The target is an archease domain-containing protein from Parvarchaeum.

Target sequence: MERYILLKDEATADIAFIAYGKNVNQMFENAARAVYDIMINKNKVKGDIPIKFKVSSDSFESLLVKFINKILLYKDYKHIVIPMINVNIKEDYTLYCTAKGEKLTKLKDYFIADVKAVTMHELKIKKRKGLIECKVVLDI

Starting binder sequence: MDKLYKEMKKIAEKLNLEEIKFMLRTLKQILTILKIMFKNNKDKDEDRAEFIHELMQYARQFIRAFEERLRKLKQ

This is the structural model for those sequences.
């Protein structure tokens, strides 16, 4: 089962992906993996820095944006990337995250792109063939 | 965030070429200031740094909306 697919963007310095899950938790986790894979070209990184955070919003779309923004904050502020992430999303759009991070300096040779922002551009979460999917456009 | 982004796109569609160029210059200057503020708050106040980082994300989305409009006006 595909966790995500990357979409070509020939006109701008953007990259997009579609992430899939059997439930909303899995779809968010796969979106986070897409963000990691865009930045870091090394698959077998586990990380050893424990990460916990909580974010809340009023919809799944805005929650996804806050979630990805938090991941980017760890990169921009703490210089930590997150290869392994687990989430538990409640019905009130509160997301609880536990994860393992890795220092970016240890992965500098594998750092291939810097994701600067997640955008609301064409952001959509929908059901497709019994799966939940999201389309996300990132500024690189 | 998504309501504010939608309103900003509506504003961008009403602006002429000169107004779009002005807004882009202003937003890029604001983003530069926010980057400096973010770095200056490193190791001082994590909550403040997170707030500034969120403002940077808003600025980047507004810049994107206005750059998209600029490309359409140049056609």
């Amino acid at each position: 089962m595909e966790r995500y697919i990357l979409l070509k963007d020939e006109a701008t310095a953007d990259i997009a992906f579609i992430a899939y899950g059997k439930n909303v938790n899995q779809m968010f986790e796969n979106a986070a993996r897409a963000v990691y894979d865009i930045m870091i070209n090394k698959n077998k990184v586990k990380g050893d820095i424990p990460i916990k955070f909580k974010v809340s919003s009023d919809s799944f779309e805005s929650l996804l944006v806050k979630f990805i923004n938090k991941i980017l904050l760890y990169k921009d502020y703490k210089h930590i990337v997150i290869p392994m992430i687990n989430v538990n999303i409640k019905e009130d759009y509160t997301l609880y995250c536990t994860a393992k991070g890795e220092k970016l300096t240890k992965l500098k040779d594998y750092f291939i792109a810097d994701v600067k922002a997640v955008t609301m551009h064409e952001l959509k979460i929908k059901k497709r063939k019994g799966l939940i999917e999201c389309k996300v456009v990132l500024d690189i | 965030m998504d309501k504010l982004y939608k309103e900003m796109k509506k504003i961008a569609e009403k602006l002429n070429l000169e107004e779009i160029k002005f807004m882009l210059r202003t937003l890029k200057q604001i983003l530069t200031i926010l980057k400096i503020m973010f770095k200056n708050n490193k190791d001082k106040d994590e909550d403040r740094a997170e707030f500034i980082h969120e403002l940077m994300q808003y600025a980047r989305q507004f810049i994107r909306a206005f750059e998209e409009r600029l490309r359409k006006l140049k056609q």

All structures and outcomes here are computed, with each effect inferred by comparing predicted interfaces and none measured.

The first design carries Tyr58Met, and its predicted effect on binding is neutral. Neither side chain, in the binder's third helix, keeps a steady contact with the target. The starting binder remains the current lead.

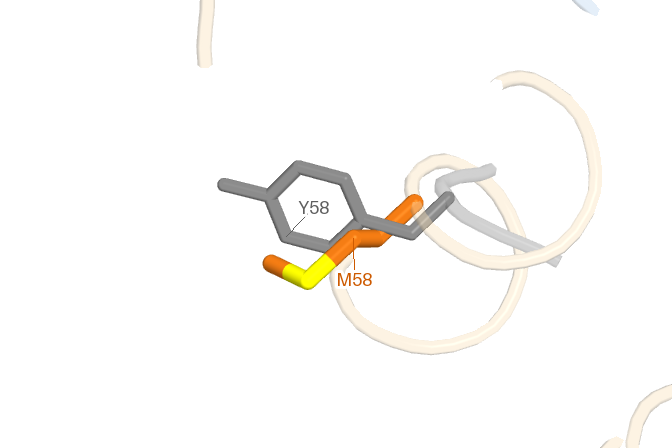
Tyr58Met, with the old side chain in gray and the new in orange; target residues, blue in these close-ups, are too distant to appear. Each close-up shows one of several predicted models, with close polar atoms joined by dashes; the text follows the consensus of the predictions, so the two can differ.

As for Gln57Ser, the binder is predicted to bind about as well as before. Glutamine rests against the target's Asn69 and Ala117 and hydrogen-bonds to the Lys116 backbone, whereas the short serine only grazes Asn69 and Val118. The glutamine contacts seem dispensable, but the lead is unchanged.

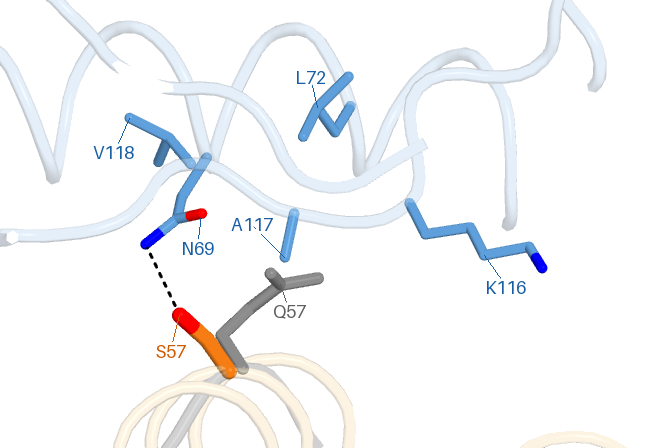
Gln57Ser beside target Asn69, Lys116, Ala117 and Val118.

If you make Met1Asp, Lys9Arg, Asp45Glu and Gln61Thr together, predicted binding stays put. Aspartate gives up most of methionine's packing on target Met120, while positions 9 and 45 contribute little before or after. Threonine touches Met120 but loses glutamine's hydrogen bonds to the target backbone at Val118 and Met120. New bonds from the binder's Tyr5, His53 and Gln57 may compensate. None of these replacements is kept.

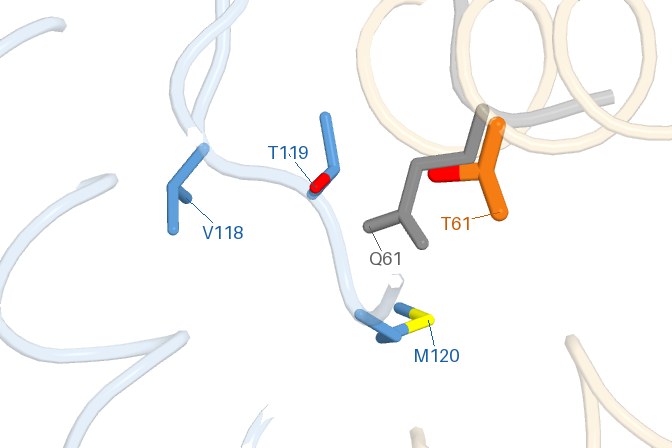
Gln61Thr beside target Val118, Thr119 and Met120.

With Asp2Phe, the binder is expected to bind the target more avidly. Aspartate, at the start of the first helix, touches only target Met120. Phenylalanine spreads across Glu61, Ser62, Val65, Met120 and Leu123. The likely benefit is burial of a largely hydrophobic patch that a small, charged side chain covers poorly. This design becomes the current lead.

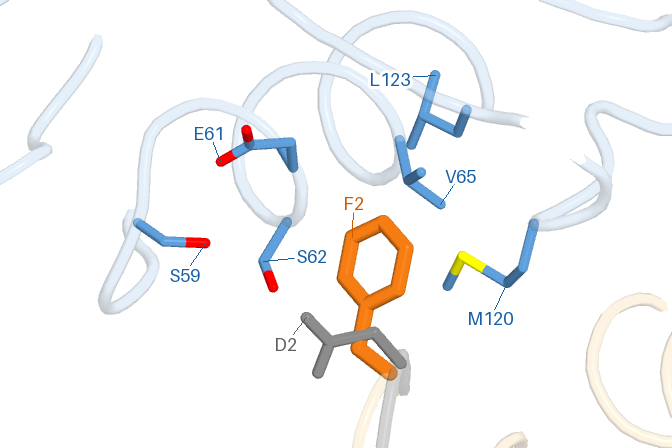
Asp2Phe among target Glu61, Ser62, Val65, Met120 and Leu123.

The combination of Tyr5Leu, Arg60Thr, Gln61Arg and Glu68Asn, compared with the current lead, is predicted to reduce affinity sharply. In the lead, Tyr5 lies on target Met120, Arg60 on Lys116 and Ala117, Gln61 bonds to the backbone of Val118 and Met120, and Glu68 bonds to His121. The variant has no reliable bound arrangement, so its contacts cannot be read and no single replacement can be blamed. It is dropped.

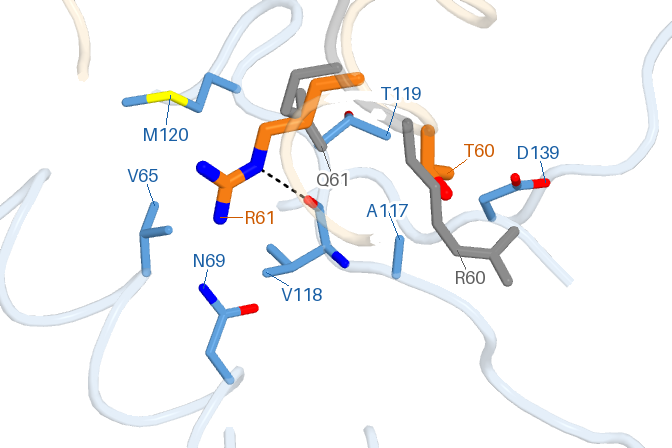
Gln61Arg and Arg60Thr near target Ala117, Val118, Thr119 and Met120.

With Phe2Trp and Phe38Asn installed, the model gives a far inferior binder, again with an uncertain placement. Tryptophan may be too bulky for the patch Phe2 occupies. Asparagine, in the second helix, removes the ring that lies against target Leu73, Asp76 and Tyr77. Either could be responsible, and both phenylalanines stay.

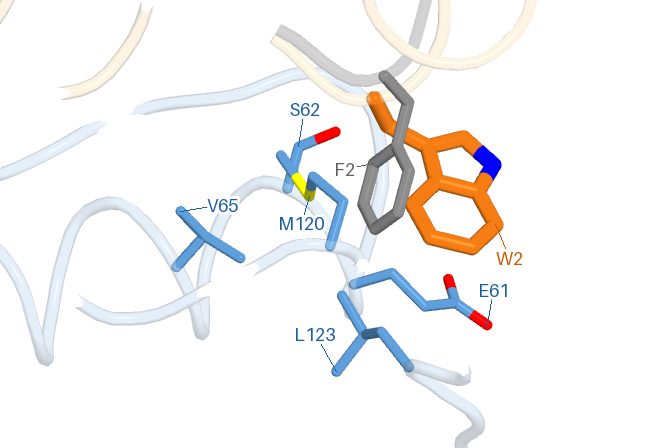
Phe2Trp among target Glu61, Ser62, Val65, Met120 and Leu123.

For Arg64His, the computed verdict is neutral. Arginine, in the third helix, forms salt bridges with the target's Asp14 and Asp139. Histidine trades these for a hydrogen bond to Asp14 and still packs against Thr119 and His121. The charge pairing appears unnecessary, though the lead keeps arginine.

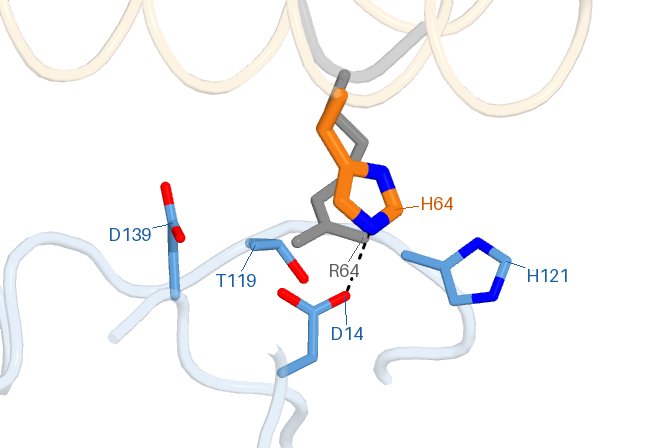
Arg64His beside target Asp14, Thr119, His121 and Asp139.

As for Met1Arg with Lys42Tyr, modelled binding ends up about where it was. Arginine keeps methionine's contact with target Met120, but loses Val65 and brings a positive charge near Lys66. In the loop before the third helix, tyrosine fails to retain lysine's contact with target Tyr77. These apparent drawbacks cost little, and the lead stands.

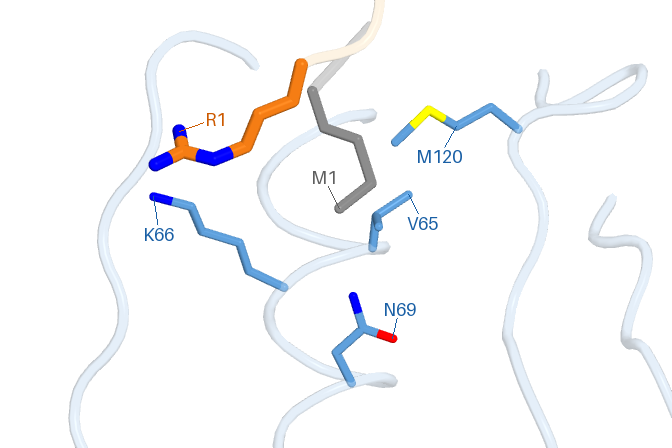
Met1Arg near target Val65, Lys66 and Met120.

If you make Phe2Glu and His53Met, predicted binding drops steeply, and no dependable complex emerges. Glutamate puts a charge back at the hydrophobic patch, near the target's own Glu61. Methionine removes a ring that lies against target Leu72 and Leu73 and hydrogen-bonds to Asp76. Both are plausible losses, but their shares cannot be separated, and the pair is discarded.

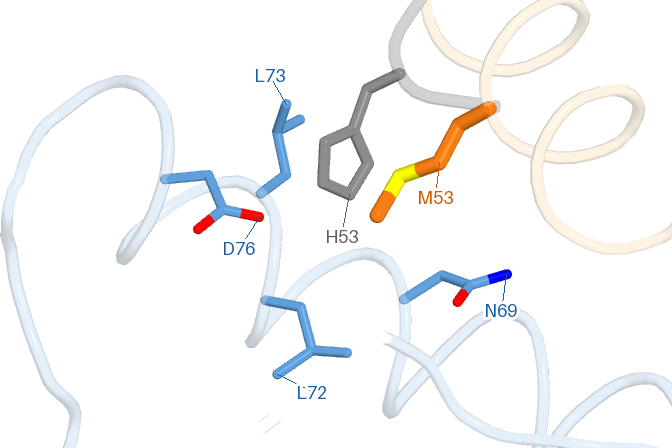
His53Met beside target Leu72, Leu73 and Asp76.

With Gln61Asn and Glu68Leu, the binder is expected to bind much more avidly. Asparagine preserves the hydrogen bonds to the target backbone at Val118 and Met120, using a shorter, less flexible side chain, and adds packing on Met120. Leucine exchanges glutamate's hydrogen bond to target His121 for nonpolar contact with it. A snugger fit along this stretch may explain the gain, which belongs to the pair. Both enter the current lead.

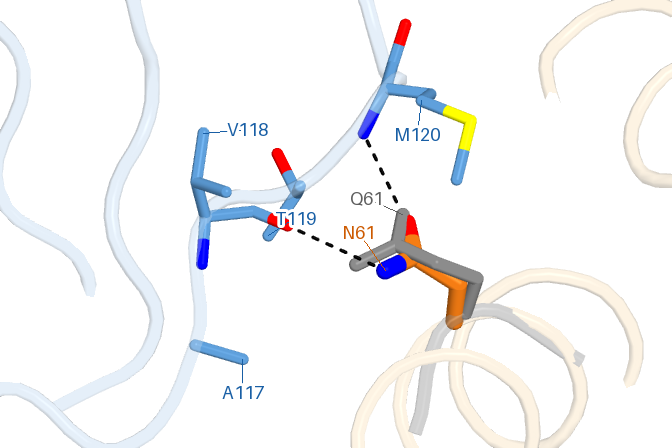
Gln61Asn beside target Val118, Thr119 and Met120.

Arg64His, compared with this new lead, is predicted to enhance affinity. Histidine again replaces the salt bridges with a hydrogen bond to target Asp14, and now packs against that residue as well as Thr119 and His121. The same replacement was neutral earlier, so its value seems to depend on Asn61 and Leu68, its neighbors on this face of the binder helix. It is carried forward.

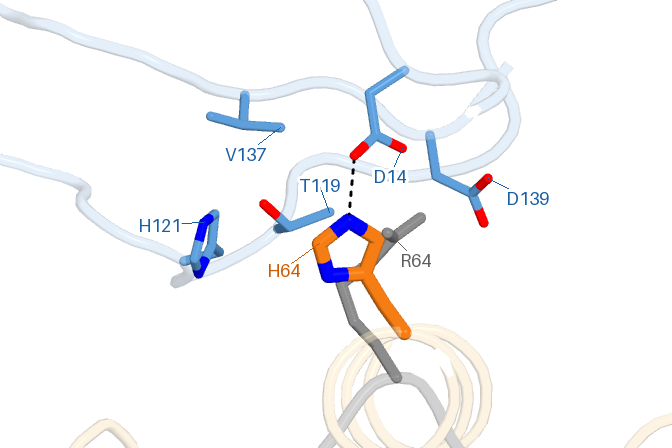
Arg64His among target Asp14, Thr119, His121 and Asp139.

With Lys6Tyr installed, the model gives an equivalent binder. Lysine, in the first helix, makes no lasting contact, and tyrosine merely brushes target Met120 and Glu122. The ring probably buries too little surface to matter and is not adopted.

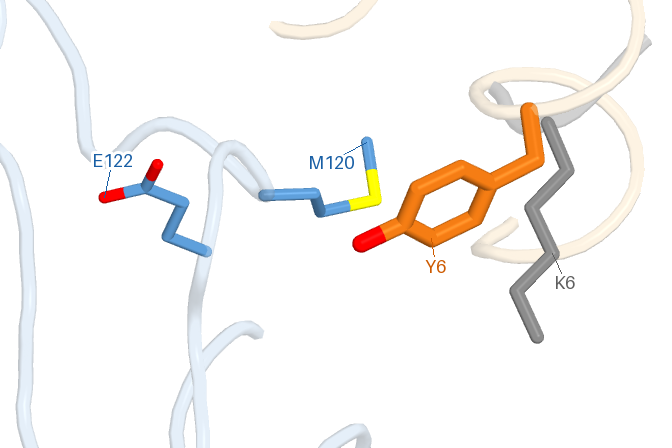
Lys6Tyr near target Met120 and Glu122.

The computed effect of Ala49Val is neutral. Both side chains, early in the third helix, rest against target Tyr77. Valine offers more nonpolar surface, but the binder's loop loses hydrogen bonds from Lys42 to target His79 and from Asp43 to Tyr77, perhaps cancelling any benefit. The lead retains alanine.

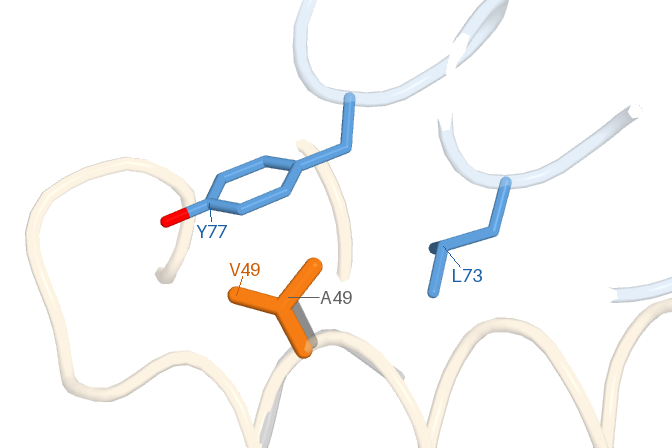
Ala49Val beside target Leu73 and Tyr77.

As for Glu19Gln, Ala49Val, Glu54Asn and Tyr58Met together, the binder ends up binding better in the model. Position 19 stays clear of the target, and valine keeps the contact with Tyr77. Previously unengaged, position 54 now skims target Asn69 and position 58 packs against Met120. A backbone hydrogen bond with Tyr77 also shifts from the binder's Asp43 to Lys42. The methionine contact could help, but Tyr58Met and Ala49Val were each neutral alone in earlier leads, so the cause is unresolved. All four pass into the current lead.

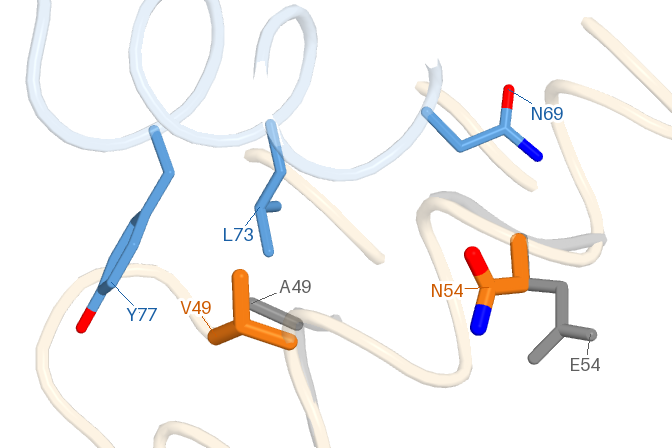
Ala49Val and Glu54Asn near target Asn69, Leu73 and Tyr77.

If you make Gln57Met, predicted binding holds steady. Methionine lies against target Asn69 and Ala117 just as glutamine does. Together with the serine result, this suggests a position tolerant of changes in size and polarity. Glutamine stays.

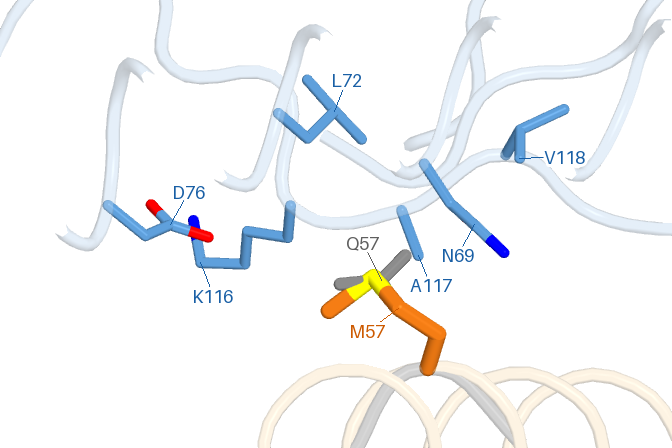
Gln57Met beside target Asn69, Lys116 and Ala117.

With Lys6Tyr and Asp47Glu, the binder is expected to bind much as before. Tyrosine only just reaches target Met120, which lysine does not steadily touch, and neither acid at position 47 engages the target. The lead is unchanged.

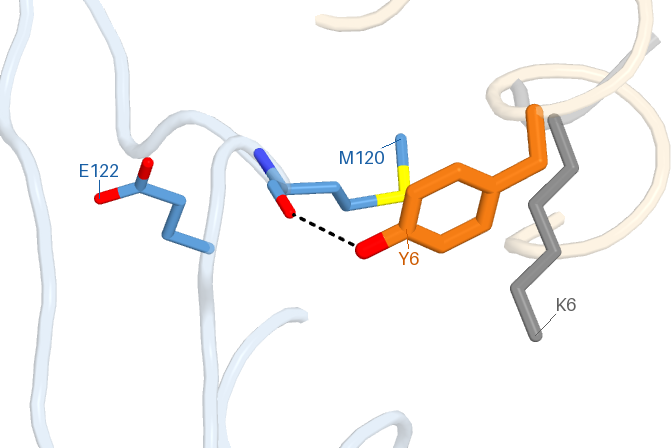
Lys6Tyr near target Met120 and Glu122.

Met37Glu, compared with the current lead, is predicted to preserve affinity. Neither residue at this second-helix position makes a persistent target contact, which probably explains why the new charge is tolerated. It is not kept.

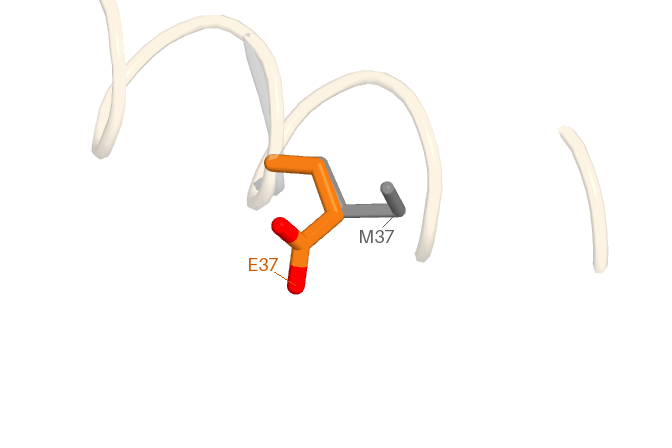
Met37Glu, with no target residue near enough to be drawn.

With His53Val installed, the model gives a far inferior binder. Histidine packs against target Leu72, Leu73 and Asp76 and hydrogen-bonds to Asp76, while the short, nonpolar valine reaches only Leu73. The binder's Phe38 also loses its packing on Asp76, and Glu50 its packing on Lys70. This isolated replacement suggests that histidine supplies both shape and a polar partner, consistent with the earlier loss when His53Met accompanied Phe2Glu. Histidine stays.

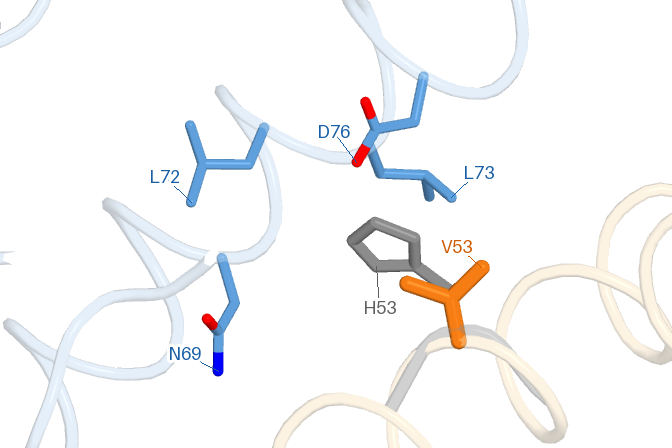
His53Val beside target Leu72, Leu73 and Asp76.

The best design overall carries Asp2Phe, Glu19Gln, Ala49Val, Glu54Asn, Tyr58Met, Gln61Asn, Arg64His and Glu68Leu. It has a confidently modelled interface and is predicted to bind far better than the starting binder.

Final binder sequence: MFKLYKEMKKIAEKLNLEQIKFMLRTLKQILTILKIMFKNNKDKDEDRVEFIHNLMQMARNFIHAFELRLRKLKQ

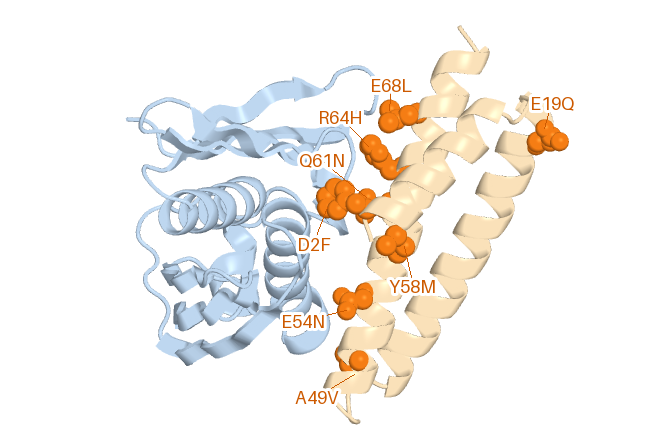
The final complex, with the target in pale blue, the binder in pale orange and side chains that differ from the start as orange spheres.

The predictions favor a binder that covers two regions of this target. Around the target's Met120, they favor phenylalanine at binder position 2, reaching Val65 and Leu123, with Tyr5 and Met58 alongside. They also favor a compact amide at 61 that bonds to the target backbone, paired with leucine at 68 against His121. In that setting, histidine at 64 suits target Asp14 better than arginine does.

Along the target helix bearing Leu73, Asp76 and Tyr77, the clearest predicted preference is for histidine at binder position 53, combining packing with a hydrogen bond. Phe38 and Val49 provide nonpolar cover in the final model, while the binder's Glu46 and Glu50 pair with target Lys78 and Lys70.

The predictions argue against valine at binder position 53 and an acid at position 2. Tryptophan at 2, asparagine at 38 and arginine at 61 also call for caution, although each appears only in combination. Positions 6, 37, 47 and 57 accept the replacements tried, but offer no predicted gain.